# Mutating a minibinder against alpha-ribazole phosphatase

The target is alpha-ribazole phosphatase from Bacteroidota.

Target sequence: MAIYFIRHTAPQIEKGICYGQSDIPLAATFDQEAVAIQRKIPGKIVLAYSSPLLRCRKLASILTGGQYVIDNRLLELNFGDWELMAWDQVPSQDLQAWMNDFVSQATPKGESYLNLFERTIDFWQSIEQLGKQENILVITHGGVIRAIQAYINSIPLEDSFSFKINYGHICKLSYGNNYWQHTDC

Starting binder: SLQREILELIEEVLDELDDFMRPAIMYILKFFAEAADDVDGERREEYRRERRDVAAFLERQRNFFEKSDNPKQPELYRLMKEFLERQQ

Predicted starting complex, target first:
Amino acid sequence: MAIYFIRHTAPQIEKGICYGQSDIPLAATFDQEAVAIQRKIPGKIVLAYSSPLLRCRKLASILTGGQYVIDNRLLELNFGDWELMAWDQVPSQDLQAWMNDFVSQATPKGESYLNLFERTIDFWQSIEQLGKQENILVITHGGVIRAIQAYINSIPLEDSFSFKINYGHICKLSYGNNYWQHTDC
Amino acid sequence: SLQREILELIEEVLDELDDFMRPAIMYILKFFAEAADDVDGERREEYRRERRDVAAFLERQRNFFEKSDNPKQPELYRLMKEFLERQQ
Repeated sequence: MAIYFIRHTAPQIEKGICYGQSDIPLAATFDQEAVAIQRKIPGKIVLAYSSPLLRCRKLASILTGGQYVIDNRLLELNFGDWELMAWDQVPSQDLQAWMNDFVSQATPKGESYLNLFERTIDFWQSIEQLGKQENILVITHGGVIRAIQAYINSIPLEDSFSFKINYGHICKLSYGNNYWQHTDC
Repeated sequence: SLQREILELIEEVLDELDDFMRPAIMYILKFFAEAADDVDGERREEYRRERRDVAAFLERQRNFFEKSDNPKQPELYRLMKEFLERQQ
């Protein structure tokens, strides 16, 4: 039995534009990406959870036939004032401050990566025991998957940015020998 | 030049980056694009601080650069370190 954390499929947005909790549409490749994901997960899923954003809900609906629960702890990082800005338009001093401590530094009117990590672990703890006995899907975002991988592998958050979490990435967590093991699909 | 090679590699790396690292790499791009012999006063001290911050970031994020599946990231890392050493 395993818990499958899945990053949504590609959004329709210009390269270099910041988005986190902004609700943006999906790219035209959605159907192809969804089919590829479906082939990599169990045929029967008992429980499913999704971020409330459209790009996650649409994938969750296809994968589960509409049988999923919305959970706000699964939202991507709130980038605050940077949302929908081109990254090259963010003031250099704000970028520098963030570069120097992007684990603990919140963006203006947004979240820090530590805030996202804390809500992700809170969610994990709410489903962990069920995941030992059932196959669970969690449709979410890159930041959340990065956080759960860092937690499960006991890696400091500042080192988690080396994880490559592509669109449609599947992080499989299986319980055995009294601990959770991470594999990518 | 070394500076030009760095700027070209940064652009190629940015095309494949996750959003979380883009702000840091964008700052580094601006730093290397504006790197020059400094002027007197506050600008010189500001540049030295910026250089220290970039150097510290590169050391903290060694694994991000060196363990990447994108072979341009380790190459970029080596070139940026070389550039900073030449300016000491």

All structures here are computed rather than measured, so read every effect on binding as a prediction.

## A24L + Y27S + F57M

Does A24L + Y27S + F57M strengthen binding over the incumbent (the best design so far, initially the starting binder)?

Prediction: No, binding weakens. All three original residues, in binder helices 2 and 3, lie against target M99, and Y27 also hydrogen-bonds to target Q96. Disturbing this patch may be costly, but the variant's placement is uncertain and no single mutation can be blamed.

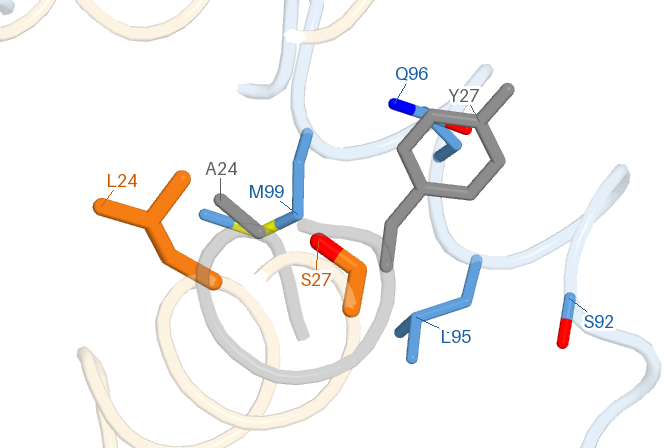
Y27S and A24L near target L95, Q96 and M99, with old side chains gray, new ones orange and target residues blue. Here and below, any dashes link polar atoms that lie close in one sampled model; a bond that most other predictions lack is treated as absent in the text.

## K30F + R60H + F64L

Is binding lower or higher after K30F + R60H + F64L?

Prediction: Much lower. Binder K30 hydrogen-bonds to the target backbone at D88 and V90, and R60 does so at M99, while F64 only grazes the target. Phenylalanine cannot donate such bonds and histidine has less reach, but without a reliable model the cause stays open.

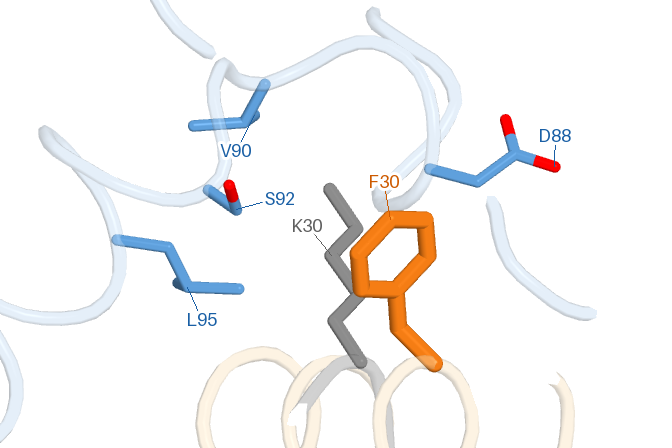
K30F near target D88 and V90.

## M21Q

Does the M21Q variant bind more tightly or more loosely than the incumbent?

Prediction: More loosely. In binder helix 2, M21 rests against target F102 and F161. Glutamine instead hydrogen-bonds to the F161 backbone, and the binder shifts, losing its hydrogen bonds to target Q96. This aromatic patch seems to prefer a nonpolar partner.

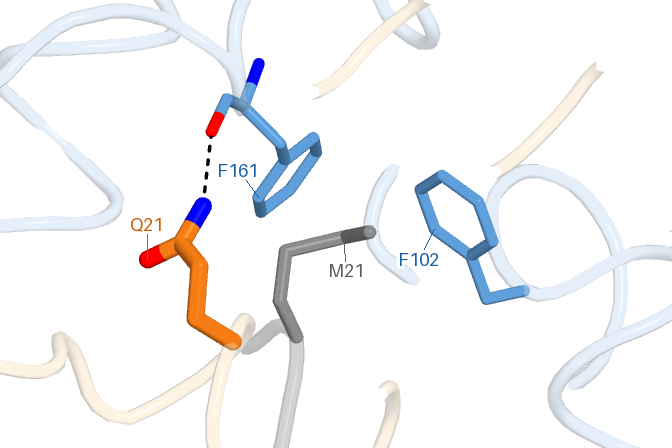
M21Q beside target F102 and F161.

## F20H + Y27L

Does F20H + Y27L strengthen the binder's hold?

Prediction: No, the hold weakens. Histidine keeps target L77, Y113 and F161 but loses E76, F79 and G143. Leucine keeps target L95 and M99 but loses S92 and Q96. Either loss could outweigh binder D19's new salt bridge to target R7.

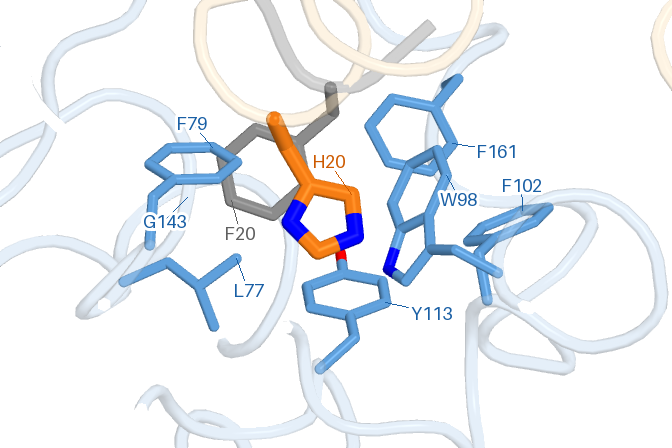
F20H among target L77, F79, Y113 and F161.

## P23E

Is binding lower or higher with P23E?

Prediction: Far lower. Binder P23, early in helix 2, nestles against target W82, W87 and W98. The variant cannot be placed reliably, but a charged carboxylate is probably a poor fit among these tryptophans.

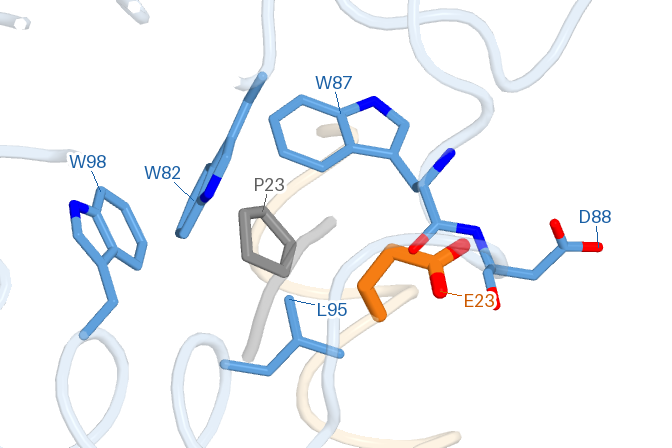
P23E near target W82, W87 and W98, with the variant laid onto the earlier pose.

## F20Q + M21L + D53E

Does F20Q + M21L + D53E bind more tightly or more loosely?

Prediction: More loosely. Glutamine hydrogen-bonds to target E76 but gives up F20's nonpolar contacts, including target L77 and Y113. Binder L21 loses target F102, and binder E53 loses target N100. Reduced packing may be responsible, though the effects cannot be separated.

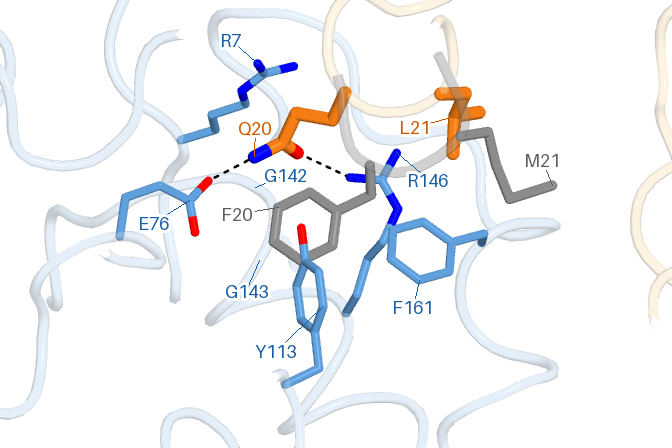
F20Q and M21L near target E76, G142 and F161.

## F20P

Does F20P strengthen binding?

Prediction: Yes, and it becomes the incumbent. Proline keeps target Y113 and F161 and adds R146, but loses F20's other partners, and binder Y27 stops hydrogen-bonding to target Q96. The contacts do not explain the gain. Proline may suit this spot in the first turn of helix 2.

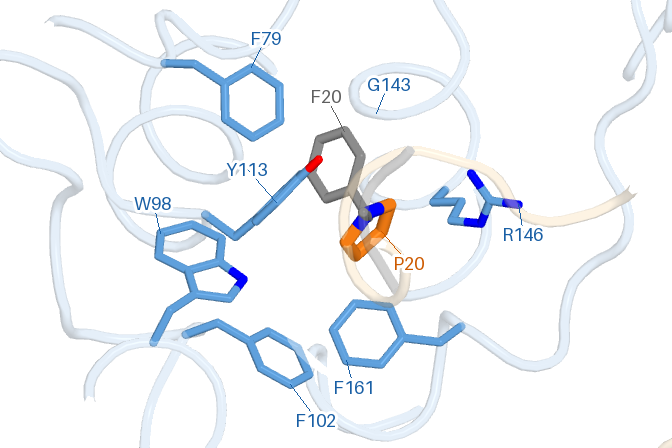
F20P near target Y113, R146 and F161.

## P20V

Is binding lower or higher after P20V?

Prediction: Lower. Valine trades target R146 for L77, and the binder shifts so that its R22 and P23 leave target W87. Being nonpolar is apparently not enough here, and valine's branching near the backbone may fit badly.

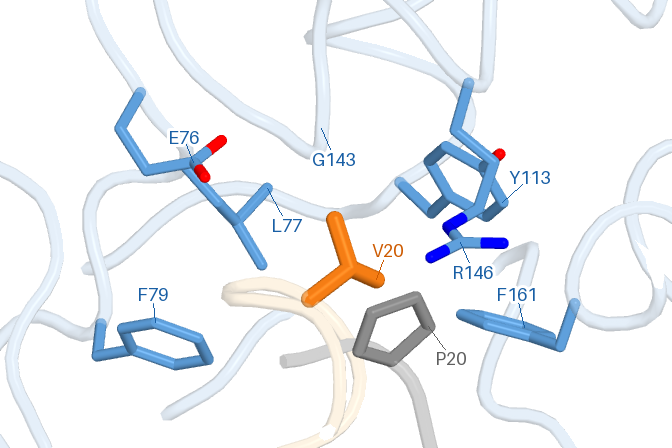
P20V near target L77, Y113 and R146.

## M21S

Does M21S make the binder hold more tightly or more loosely?

Prediction: Much more loosely. No dependable binding position emerges. Small, polar serine presumably cannot cover target F102 and F161 as methionine does, consistent with the M21Q result.

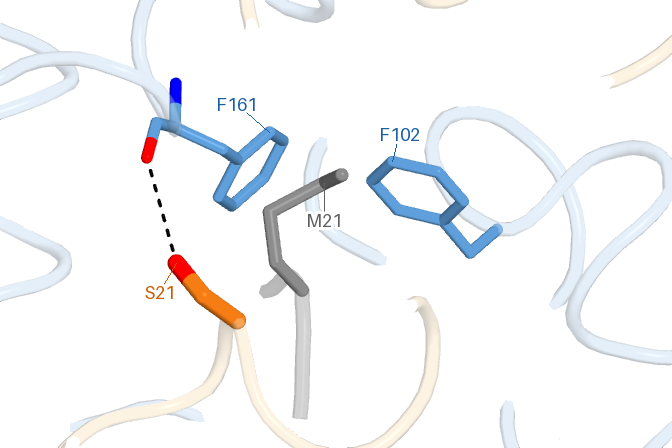
M21S beside target F102 and F161.

## D15Y + D18E + Y27T

Does D15Y + D18E + Y27T strengthen binding?

Prediction: No, it weakens greatly. In helix 1, binder Y15 leans on target K15. In the following loop, D18 forms salt bridges with target R7 and R146. The longer glutamate swaps R146 for R55 and approaches the like-charged target E76. Binder T27 loses target S92 and Q96. Repulsion and lost packing could both contribute.

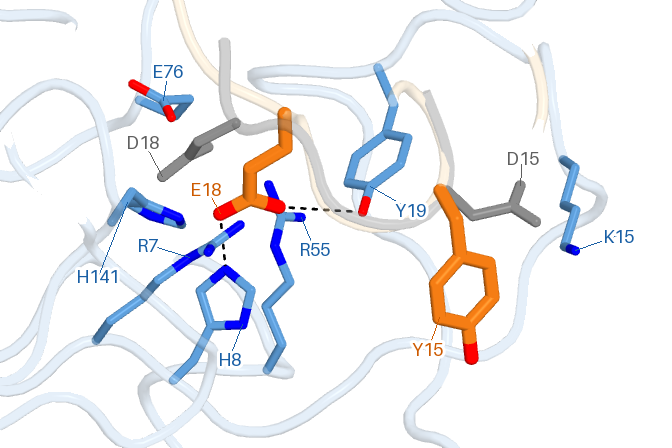
D18E and D15Y near target R7, K15, R55 and E76, with the old binder laid onto the new pose.

## M26Y + Y27F

Is binding lower or higher with M26Y + Y27F?

Prediction: Higher, so both mutations carry forward. Binder Y26 keeps target W87 and drops D88. Binder F27 covers target S92, L95, Q96 and M99, as tyrosine did. The incumbent's Y27 no longer hydrogen-bonds to Q96, so its hydroxyl may be dispensable. The contacts do not show which mutation helps.

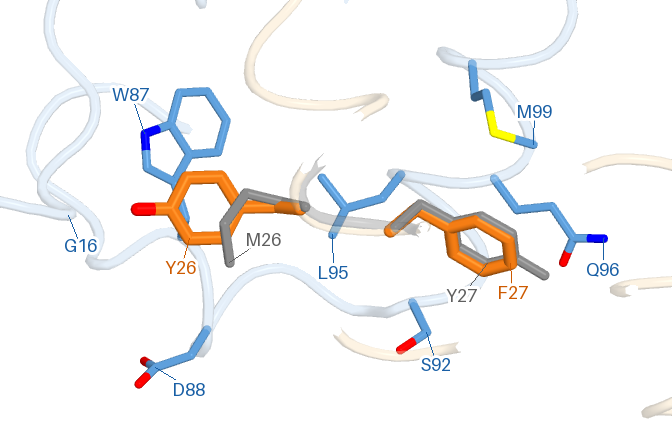
Y27F and M26Y near target W87, L95, Q96 and M99.

## P20M

Does the P20M variant bind more tightly or more loosely than the incumbent?

Prediction: More tightly, making it the new incumbent. Methionine keeps target Y113 and F161 and adds L77 and W98, while its backbone hydrogen-bonds to W98. Binder D18 switches its salt bridge from target R7 to R146. A flexible, unbranched nonpolar chain may fit this pocket better than a ring or valine.

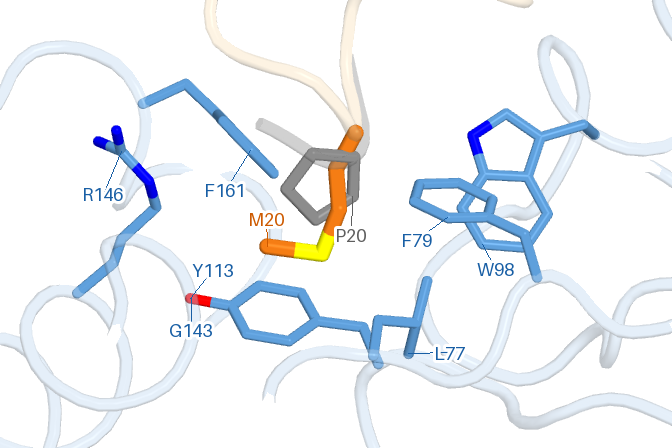
P20M among target L77, W98, Y113 and F161.

## D19Q + R22K + K30R

Does D19Q + R22K + K30R strengthen the binder's hold?

Prediction: Yes, and all three are kept. Glutamine removes a negative charge near target E76 and hydrogen-bonds to the backbone of target Y19. Binder K22 lies against target W87, as arginine did. Binder R30 retains lysine's hydrogen bonds and adds others to target S92 and the W87 backbone. Less repulsion and better hydrogen bonding probably help, but no mutation is isolated.

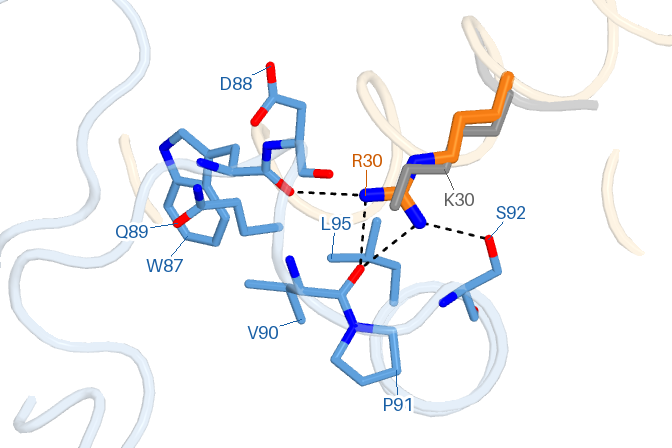
K30R beside target W87, D88, V90 and S92.

## Y26L

Is binding lower or higher after Y26L?

Prediction: Neither; it is essentially the same, and the incumbent keeps Y26. Leucine rests on target W87 just as tyrosine does, suggesting that this contact needs no aromatic ring.

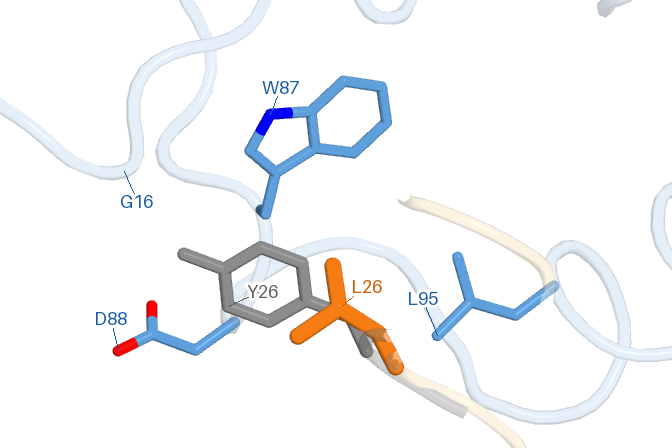
Y26L beside target W87.

## Q19L + K22R + P23Y

Does Q19L + K22R + P23Y bind more tightly or more loosely?

Prediction: Far more loosely. Leucine loses the hydrogen bond to target Y19, and binder R22 finds no lasting partner. Binder Y23 leaves the target's tryptophans for I17 and C18. Given P23E, losing proline is a likely cause, though the other mutations may contribute.

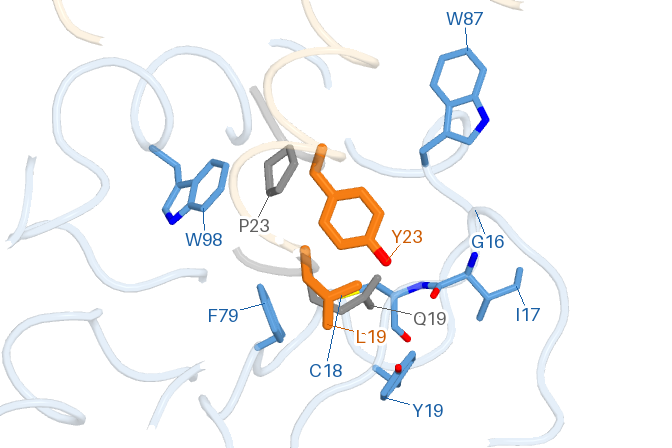
P23Y and Q19L near target I17, C18, Y19 and W87.

## F27W + R60L + F64Y

Does F27W + R60L + F64Y strengthen binding?

Prediction: No, binding becomes much weaker. The bulkier binder W27 loses target S92 and L95. Binder L60 touches target F102 and E158 but forfeits the hydrogen bond to the M99 backbone. Binder Y64 keeps target F161, so the first two mutations are the likelier causes.

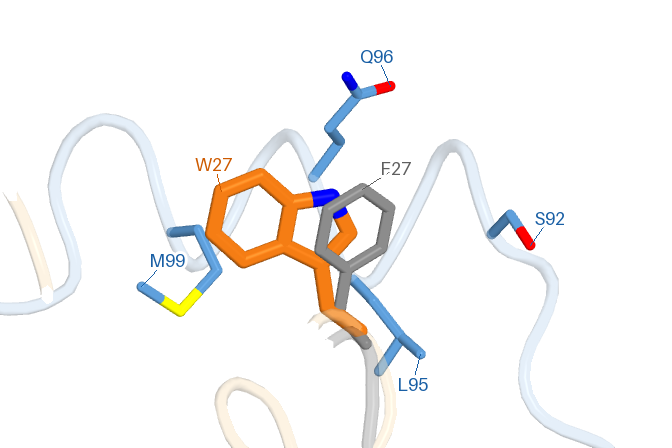
F27W near target S92, L95, Q96 and M99.

## The final design

The best design carries D19Q + F20M + R22K + M26Y + Y27F + K30R. It is predicted to bind far better than the starting binder, with a confidently modeled interface.

Final binder: SLQREILELIEEVLDELDQMMKPAIYFILRFFAEAADDVDGERREEYRRERRDVAAFLERQRNFFEKSDNPKQPELYRLMKEFLERQQ

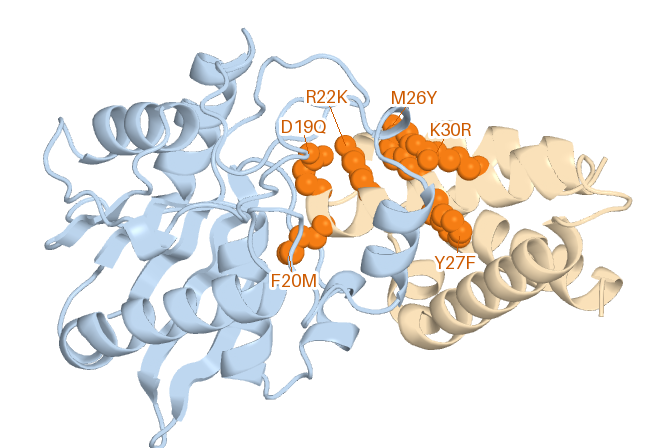
The final complex, with the target pale blue, the binder pale orange and changed side chains as orange spheres.

## What this target wants

The predictions favor a nonpolar core on binder helix 2. Methionine does best at 20, among target L77, W98, Y113 and F161, and at 21, against F161. Proline suits 23, against the target's tryptophans. Tyrosine or leucine serves at 26. Phenylalanine at 27 shares target M99 with binder A24, I28, V54 and F57.

Around this core, the favored design places aspartate at 18 beside target R146 and neutral glutamine at 19. Arginines at 30 and 60 reach the target backbone, and D53 hydrogen-bonds to target Q96 and N100. Support for these choices, and for position 27, comes from combined mutations and is less certain.

The predictions argue against polar residues at 21, valine at 20 and glutamate at 23. More tentatively, they discourage polar residues at 20, tyrosine at 23, small side chains or tryptophan at 27, acidic groups near target E76, and losing the hydrogen-bond donors at 30 and 60.